# Minibinder design review: a GntR-family regulator

The target is a GntR-family transcriptional regulator from Bacillota, or possibly one domain of it.

Target sequence: MKSSILSGSNNGRNKNKNERSTSDMPRYEQIALEIASKIARKHYKQGEKLYGRSALAGQYNVSPETIRRAVALLQSMNVVVAQPGRGIIVGTAEAAEAFIKEFESRYIVQDMCNQIVQLVEERNRLNREIDEILNKLVAYTTRMAGRLQKIEEIQVPRGSYLVGKSLSAVDFRARTGATVLAVERNGEQIFSPDVSFIIQEADILVFVGPPESKNKVYDLVNT

Starting 64-residue minibinder: MSFETLLKIFKASVENLGKSQADEETVLLLFAELLKEISENPKNKKYLIEVVEEMKKFLKMLSQ

Computed backbone of the complex, before any changes:
Amino acid sequence: MKSSILSGSNNGRNKNKNERSTSDMPRYEQIALEIASKIARKHYKQGEKLYGRSALAGQYNVSPETIRRAVALLQSMNVVVAQPGRGIIVGTAEAAEAFIKEFESRYIVQDMCNQIVQLVEERNRLNREIDEILNKLVAYTTRMAGRLQKIEEIQVPRGSYLVGKSLSAVDFRARTGATVLAVERNGEQIFSPDVSFIIQEADILVFVGPPESKNKVYDLVNT
Amino acid sequence: MSFETLLKIFKASVENLGKSQADEETVLLLFAELLKEISENPKNKKYLIEVVEEMKKFLKMLSQ
């Protein structure tokens, strides 16, 4: 994250105006930062008169309007003072340092916000890829499950042929085509019982099988 | 049936393969139903890795 540049690495003004984050800055802001940097380094002294807007426009190779906007920005933070008839007067190095610090903070925050957006977009892309694989897994495994259908339940009535017999002894699967997945007995669940499990009255059999199994299970249980 | 109950049935079916009536098709149906529940209900997505790892365990058992 971040870098000390104005990001990316080695920053400051020389993060290089050609780097992506710096080159996105409006030209009048770049010029304001350059002027503030010169004031902070004391290249211009407090109280010194800067060149007029025309001369600055020539120096920076921009329109006079661009210079006017840069000066307005600097004046908004007391880095310079525009005085009618006296031109643009340099403020304190401390005001220039505050301007630079505030401006860098805004770029750092903007860069971190952009990084969060990019990370969220990548996360969303990965989530879509997971969902695509899940949908394929459902399709493949549903097809591989063949003719098996809904999980059903049935209670074993008193007097049932099944009472006291194991799943293997009644040949449950061969006779019904269904698989017993669980048995509920006295409020407790017995998961994936083995074929020797003894069925009792009031057991709830949880089963699955092809479409025809439901009626066969019903008939067998009520025998 | 709750997701947790379906997950317990699935795990038990894998563990008791060969001792119960559960077979390959039964395990595949249970896996597909668990994945449908994960896809349809965001609160169940936390179980995705657990369900997939259990299926990998099953596939490994088949290759032995």
């Amino acid at each position: 994250m971040k870098s000390s540049i104005l990001s990316g690495s080695n920053n400051g003004r020389n993060k290089n105006k050609n780097e992506r984050s710096t080159s996105d800055m409006p030209r009048y802001e770049q010029i304001a930062l350059e002027i503030a940097s010169k004031i902070a380094r004391k290249h211009y002294k407090q109280g010194e008169k800067l060149y007029g807007r025309s001369a600055l426009a020539g120096q920076y190779n921009v329109s006079p309007e661009t210079i006017r906007r840069a000066v307005a920005l600097l004046q908004s933070m007391n880095v310079v003072v525009a005085q009618p008839g006296r031109g643009i007067i340099v403020g304190t190095a401390e005001a220039a340092e505050a301007f630079i610090k505030e401006f860098e903070s805004r770029y750092i925050v903007q860069d971190m916000c952009n990084q969060i957006v990019q990370l969220v977009e990548e996360r969303n892309r990965l989530n879509r890829e997971i969902d695509e694989i899940l949908n394929k897994l459902v399709a493949y495994t549903t097809r591989m499950a063949g003719r098996l259908q809904k999980i059903e339940e049935i209670q074993v009535p008193r007097g049932s042929y099944l009472v006291g017999k194991s799943l293997s002894a009644v040949d449950f699967r061969a006779r019904t085509g269904a698989t017993v997945l669980a048995v509920e007995r006295n409020g407790e669940q017995i998961f994936s019982p083995d074929v020797s499990f003894i069925i009792q009255e009031a057991d709830i059999l949880v089963f699955v099988g092809p479409p025809e199994s439901k009626n066969k299970v019903y008939d067998l249980v009520n025998t | 049936m709750s997701f947790e109950t379906l997950l317990k049935i699935f795990k038990a079916s894998v563990e008791n393969l060969g001792k119960s009536q559960a077979d390959e098709e039964t395990v595949l149906l249970l896996f597909a139903e668990l994945l449908k529940e994960i896809s349809e209900n965001p609160k169940n997505k936390k179980y995705l890795i657990e369900v997939v790892e259990e299926m990998k365990k099953f596939l490994k058992m088949l290759s032995q």

The site spans a target helix from I130 to A145, the following loop with L148 and I151, and strands carrying L181, F191 and V208. R173 and the S192–V195 loop add polar groups. Below, residues numbered up to 64 are the binder's, and higher numbers are the target's.

Every structure and binding verdict here is computed, not measured. Each candidate is built on and compared with the template, meaning the best design so far.

## 1. A22T and L30I

This pair is worth a look because it doesn't move predicted binding. Loop position 22 only grazes target T179 with either side chain. On helix 2, I30 rests more firmly on target L181 but loses a faint contact with I151. The starting design remains the template.

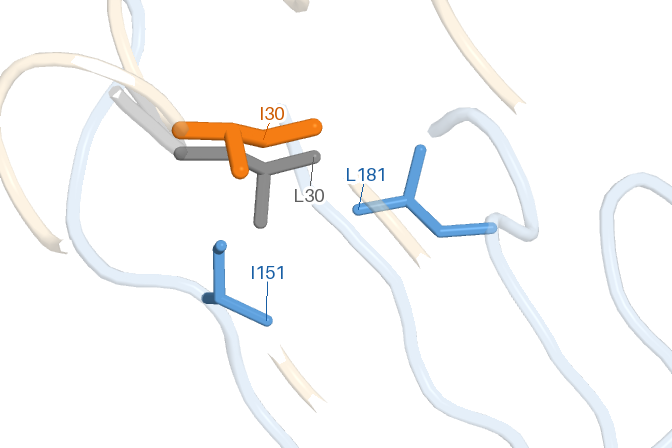
L30I beside target I151 and L181, with the old side chain gray, the new one orange and target residues blue. In every panel, a dashed line is a polar contact in that particular model; the description keeps to bonds found in a majority of the models.

## 2. S20Y and E24W

Following S20Y and E24W, predicted affinity decreases, and neither is kept. Loop residue S20 hydrogen-bonds to target S192, whereas the bulkier tyrosine lies against D194. Position 24 makes no lasting contact either way, and neighboring E25 leaves target A145 and L148. The lost hydrogen bond may matter, but either mutation could be responsible.

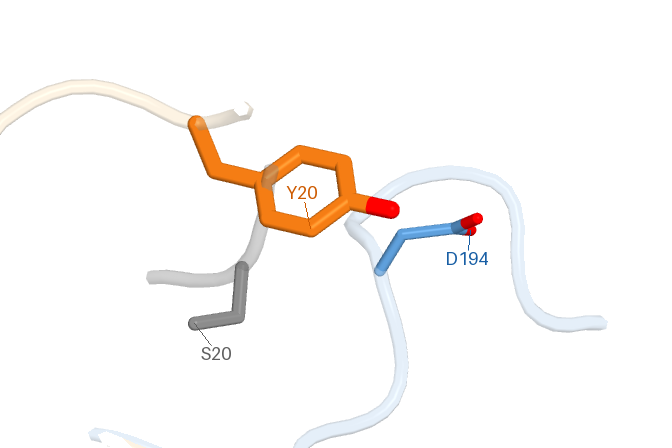
S20Y near target D194, with the old binder overlaid on the new pose.

## 3. Q21I

The bottom line on Q21I is unchanged predicted binding. The binder's loop gives up a backbone hydrogen bond to target R173, and isoleucine only brushes R173, V195 and their neighbors. That bond appears dispensable here. The template keeps Q21.

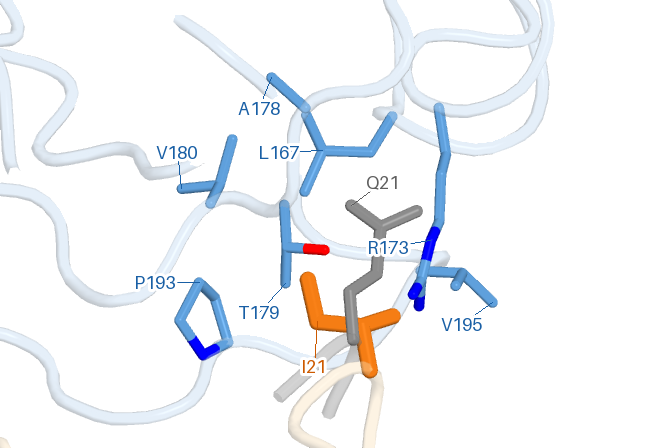
Q21I among target residues including R173, T179, V180 and V195.

## 4. M1P and K45Y

The predicted effect of M1P with K45Y is an improvement. The binder's first residue shifts from target I151 to E153, while L6 picks up I151 and I9 reaches V206. On helix 3, Y45 trades a salt bridge to target D131 for glancing contacts. Better nonpolar packing near the N-terminus is a possible cause, though neither mutation is isolated. Both enter the template.

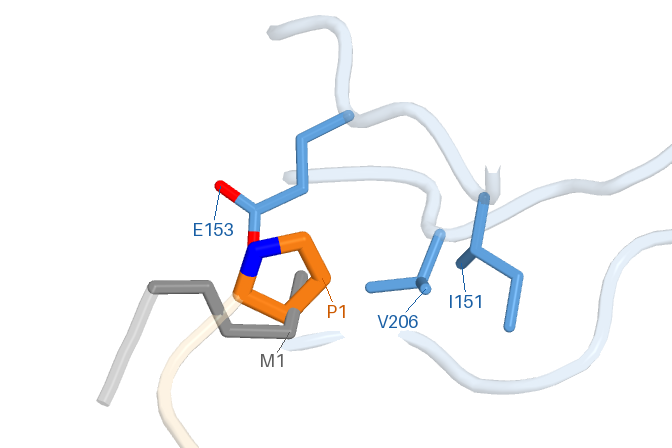
M1P beside target I151, E153 and V206.

## 5. L28R and L29I

These helix 2 mutations merit attention because they severely impair predicted binding. L28 lies against target T141 and M144, whereas arginine finds no stable partner. I29 keeps target Q149 and I151 and adds V208, but loses A145 and L148. A charge probably suits this largely nonpolar patch poorly, and isoleucine's branching may also hurt. Both are dropped.

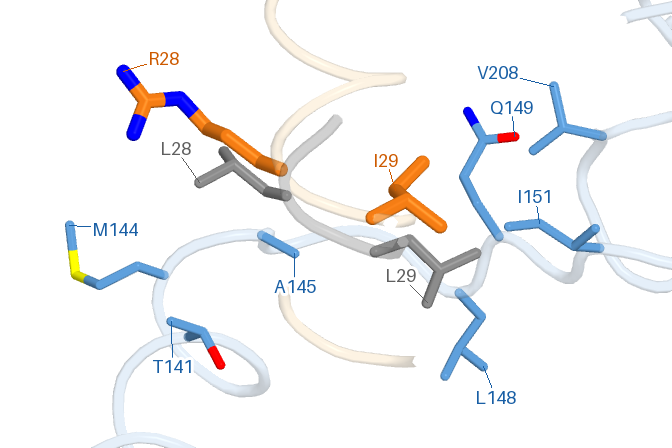
L28R and L29I facing target residues including T141, M144, L148 and I151.

## 6. L28Y

With L28Y alone, predicted affinity increases. Tyrosine preserves the contacts with target T141 and M144 and extends to A145, while binder P1 gains I151. The broad ring plausibly covers more of the target helix than leucine can. Y28 joins the template.

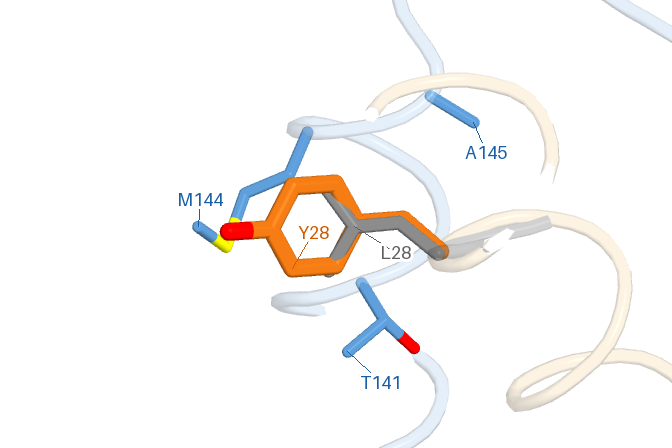
L28Y against target T141, M144 and A145.

## 7. P1M and Q21E

For P1M with Q21E, the verdict is that modelled binding is unaffected. E21 lies against target L167, F172 and T179 and adds hydrogen bonds to the backbone of R173 and V180. Nearby binder residues also bond to S192 and V195. Meanwhile, position 1 loses target E153, and helix 1 loses Q189, I151 and V206. Gains and losses may cancel, and the template stands.

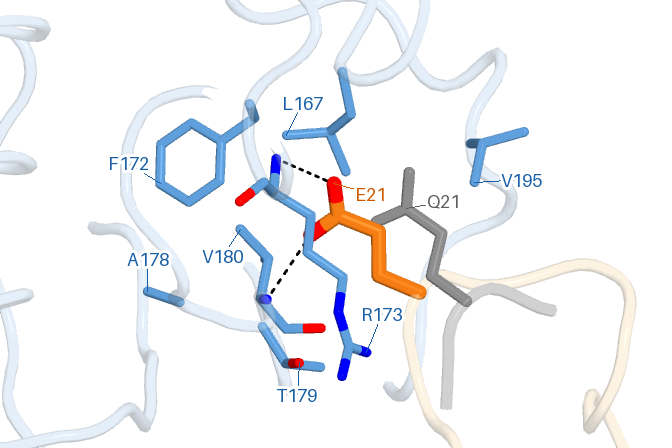
Q21E among target residues including L167, F172, R173 and V180.

## 8. I9Q and T26P

Judged against the template, I9Q with T26P brings a large reduction in predicted binding. On helix 1, I9 touches target L181, A182, F191 and V206, of which polar glutamine retains only F191. Position 26 moves from target L181 to L148 and V208. Lost hydrophobic packing is a likely cost, and proline may also disturb helix 2. Neither is retained.

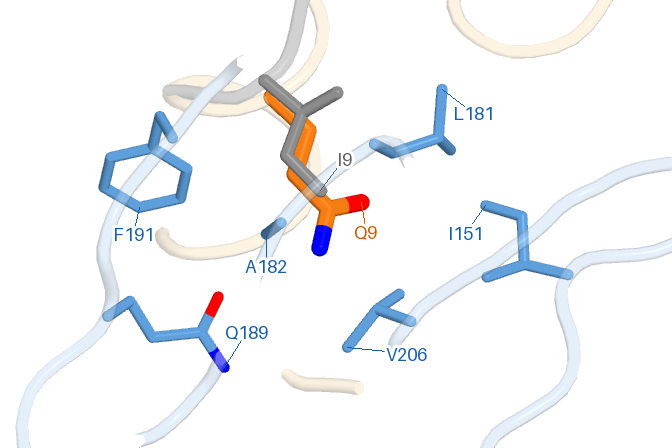
I9Q facing target residues including L181, A182, F191 and V206.

## 9. L35M

L35M is of interest because it leaves computed binding about level. On helix 2, leucine spans target L134, L137 and V138, while methionine holds only L134. Binder S39 also replaces L48 against L134. The contacts do not explain why this thinner packing is tolerated. L35 stays.

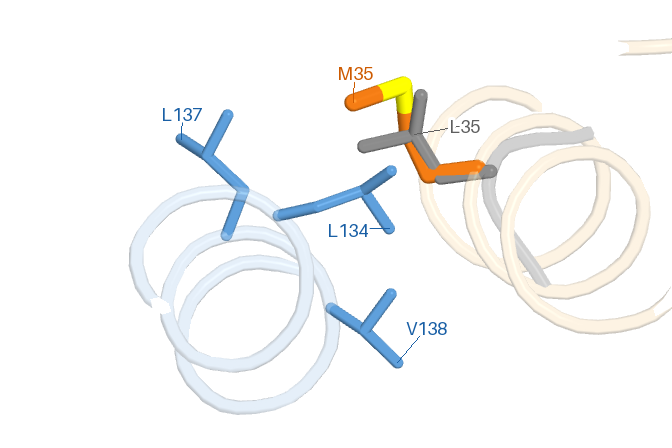
L35M beside target L134, L137 and V138.

## 10. L29F and S39L

After L29F and S39L, expected affinity rises above the template's. F29 keeps target A145, L148, Q149 and I151 and adds V208. Farther along helix 2, S39 only skims target L134, whereas leucine settles against D131, L134 and N135. Binder N16, K19 and S20 also gain hydrogen bonds to the S192–V195 loop. Both larger side chains plausibly fill spare room, though their contributions cannot be separated. Both are carried forward.

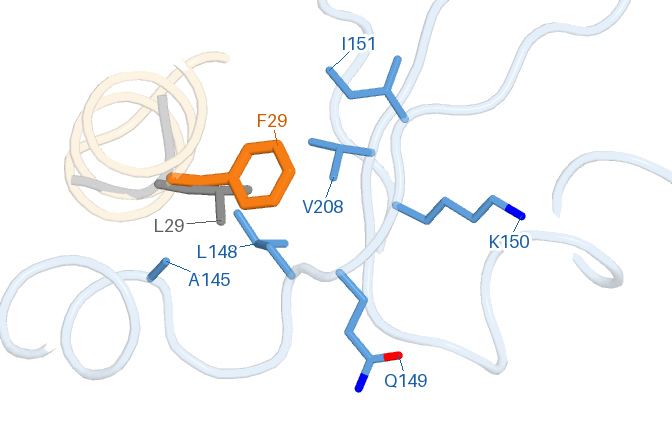
L29F among target residues including A145, L148, I151 and V208.

## 11. P1W and Y28T

The bottom line on P1W with Y28T is poorer predicted binding. W1 adds target E153 and V206, but the small threonine cannot match tyrosine's reach to A145. Given candidate 6, losing the ring is the likelier cause, although tryptophan may contribute. The template keeps P1 and Y28.

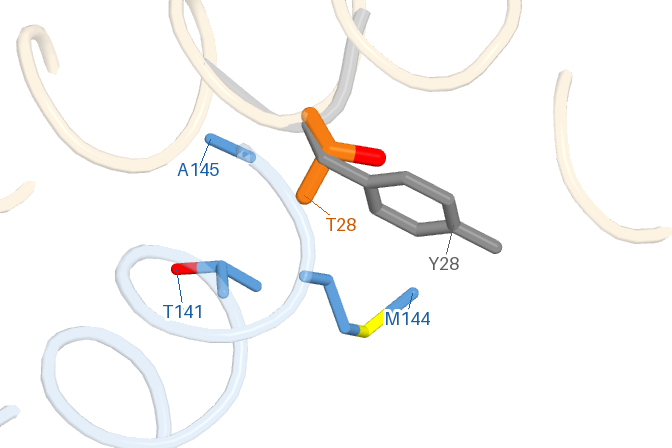
Y28T against target T141, M144 and A145.

## 12. Y45S and L48V

The effect of Y45S with L48V on modelled binding is neutral. Serine loses the tyrosine's light contacts with target I130, D131 and L134, and valine scarcely reaches L134. Helix 3 therefore seems to contribute little directly. The template is unchanged.

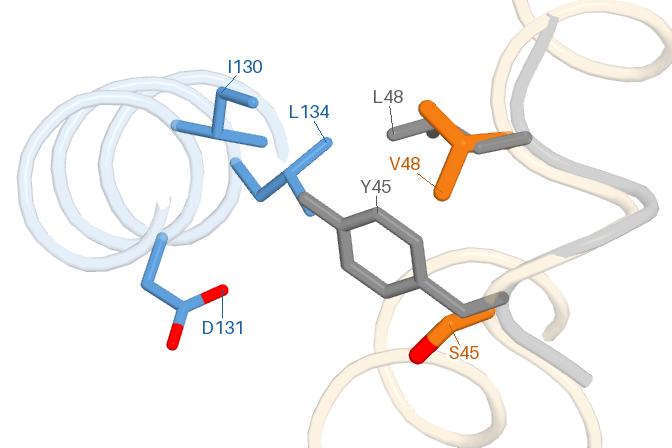
Y45S and L48V near target I130, D131 and L134.

## 13. E25Q

E25Q deserves a look because it doesn't shift predicted binding. Both side chains sit against target A145 from the start of helix 2, suggesting that the negative charge is unimportant. E25 remains.

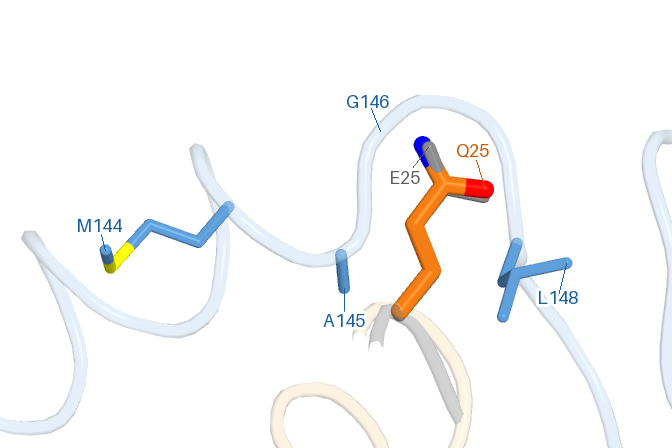
E25Q beside target M144, A145, G146 and L148.

## 14. E25I

Following E25I, computed affinity is maintained. Isoleucine keeps target A145 and adds L148 without evident benefit, so this position appears to accept charged, polar and nonpolar residues alike. The template again keeps E25.

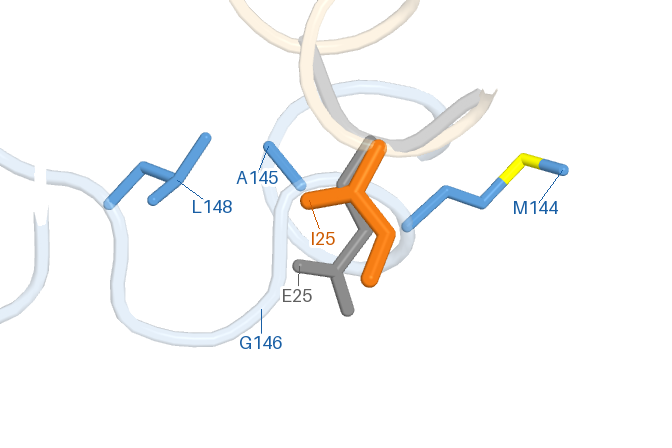
E25I beside target M144, A145, G146 and L148.

## 15. S13Y

The verdict on S13Y is weaker predicted binding. On helix 1, serine only grazes target S192. Tyrosine contacts T179, L181 and S192 and hydrogen-bonds to the V180 backbone. However, binder N16 and K19 lose their hydrogen bonds to S192 and V195, and S20 loses its packing against S192. The ring may wedge these segments apart. S13 stays.

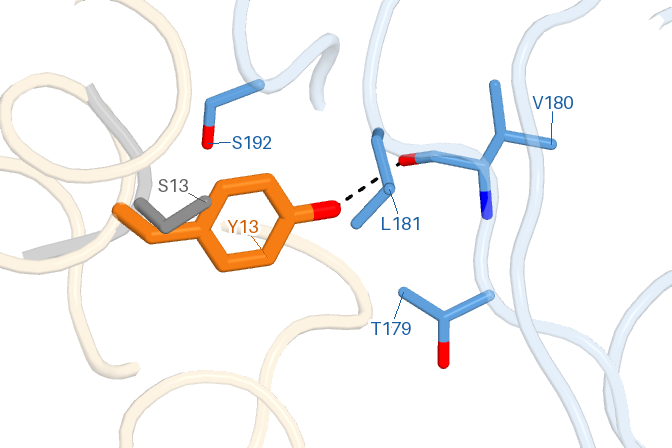
S13Y among target T179, V180, L181 and S192.

## 16. D23Y and A32V

Relative to the template, D23Y with A32V reduces expected binding. Y23 still touches target R173 from the binder's loop but cannot form aspartate's salt bridge. V32 keeps target T141, while its helix 2 neighbors F29, F31 and L35 lose A145, L137 and L134, respectively. Lost charge pairing, crowding by valine, or both could explain this. Neither mutation is kept.

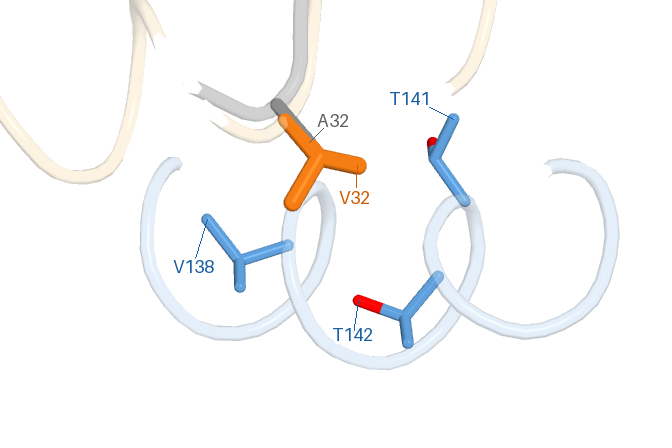
A32V beside target V138, T141 and T142.

## The resulting design

Candidate 10 is the best overall, carrying M1P, L28Y, L29F, S39L and K45Y. Its predicted binding is far better than the starting design's, and its interface is modelled with confidence.

Final sequence: PSFETLLKIFKASVENLGKSQADEETVYFLFAELLKEILENPKNYKYLIEVVEEMKKFLKMLSQ

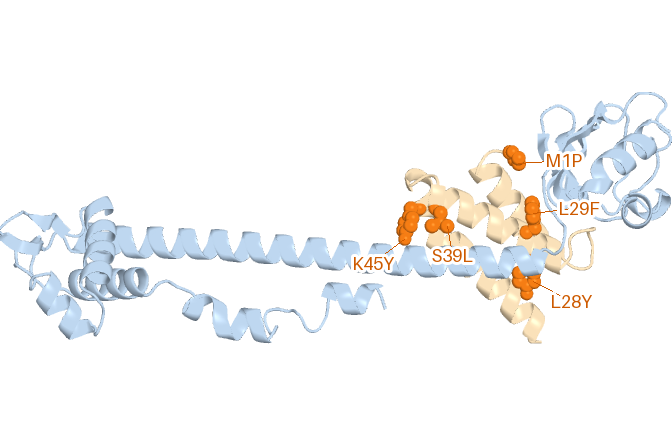
The final complex, with the target pale blue, the binder pale orange and side chains that differ from the start as orange spheres.

## What the target wants

The predictions favor broad hydrophobic coverage from binder helix 2. The clearest case is tyrosine at 28, against target T141, M144 and A145. Phenylalanine at 29 and leucine at 39 are supported as a pair. On helix 1, the models appear to prefer nonpolar I9 against target L181, A182 and F191.

They also favor a small residue at 13 and, less certainly, at 32, along with S20 bonded to target S192 and D23 paired with R173. Binder positions 21 and 25 are tolerant. P1 and Y45 help when introduced together, yet each is replaced without predicted loss in another pair, so neither is established as necessary.

The predictions argue against bulk at 13, even when it adds contacts. On evidence from paired mutations, they also discourage a polar residue at 9, proline at 26, arginine or threonine at 28, and aromatic replacements for S20 or D23.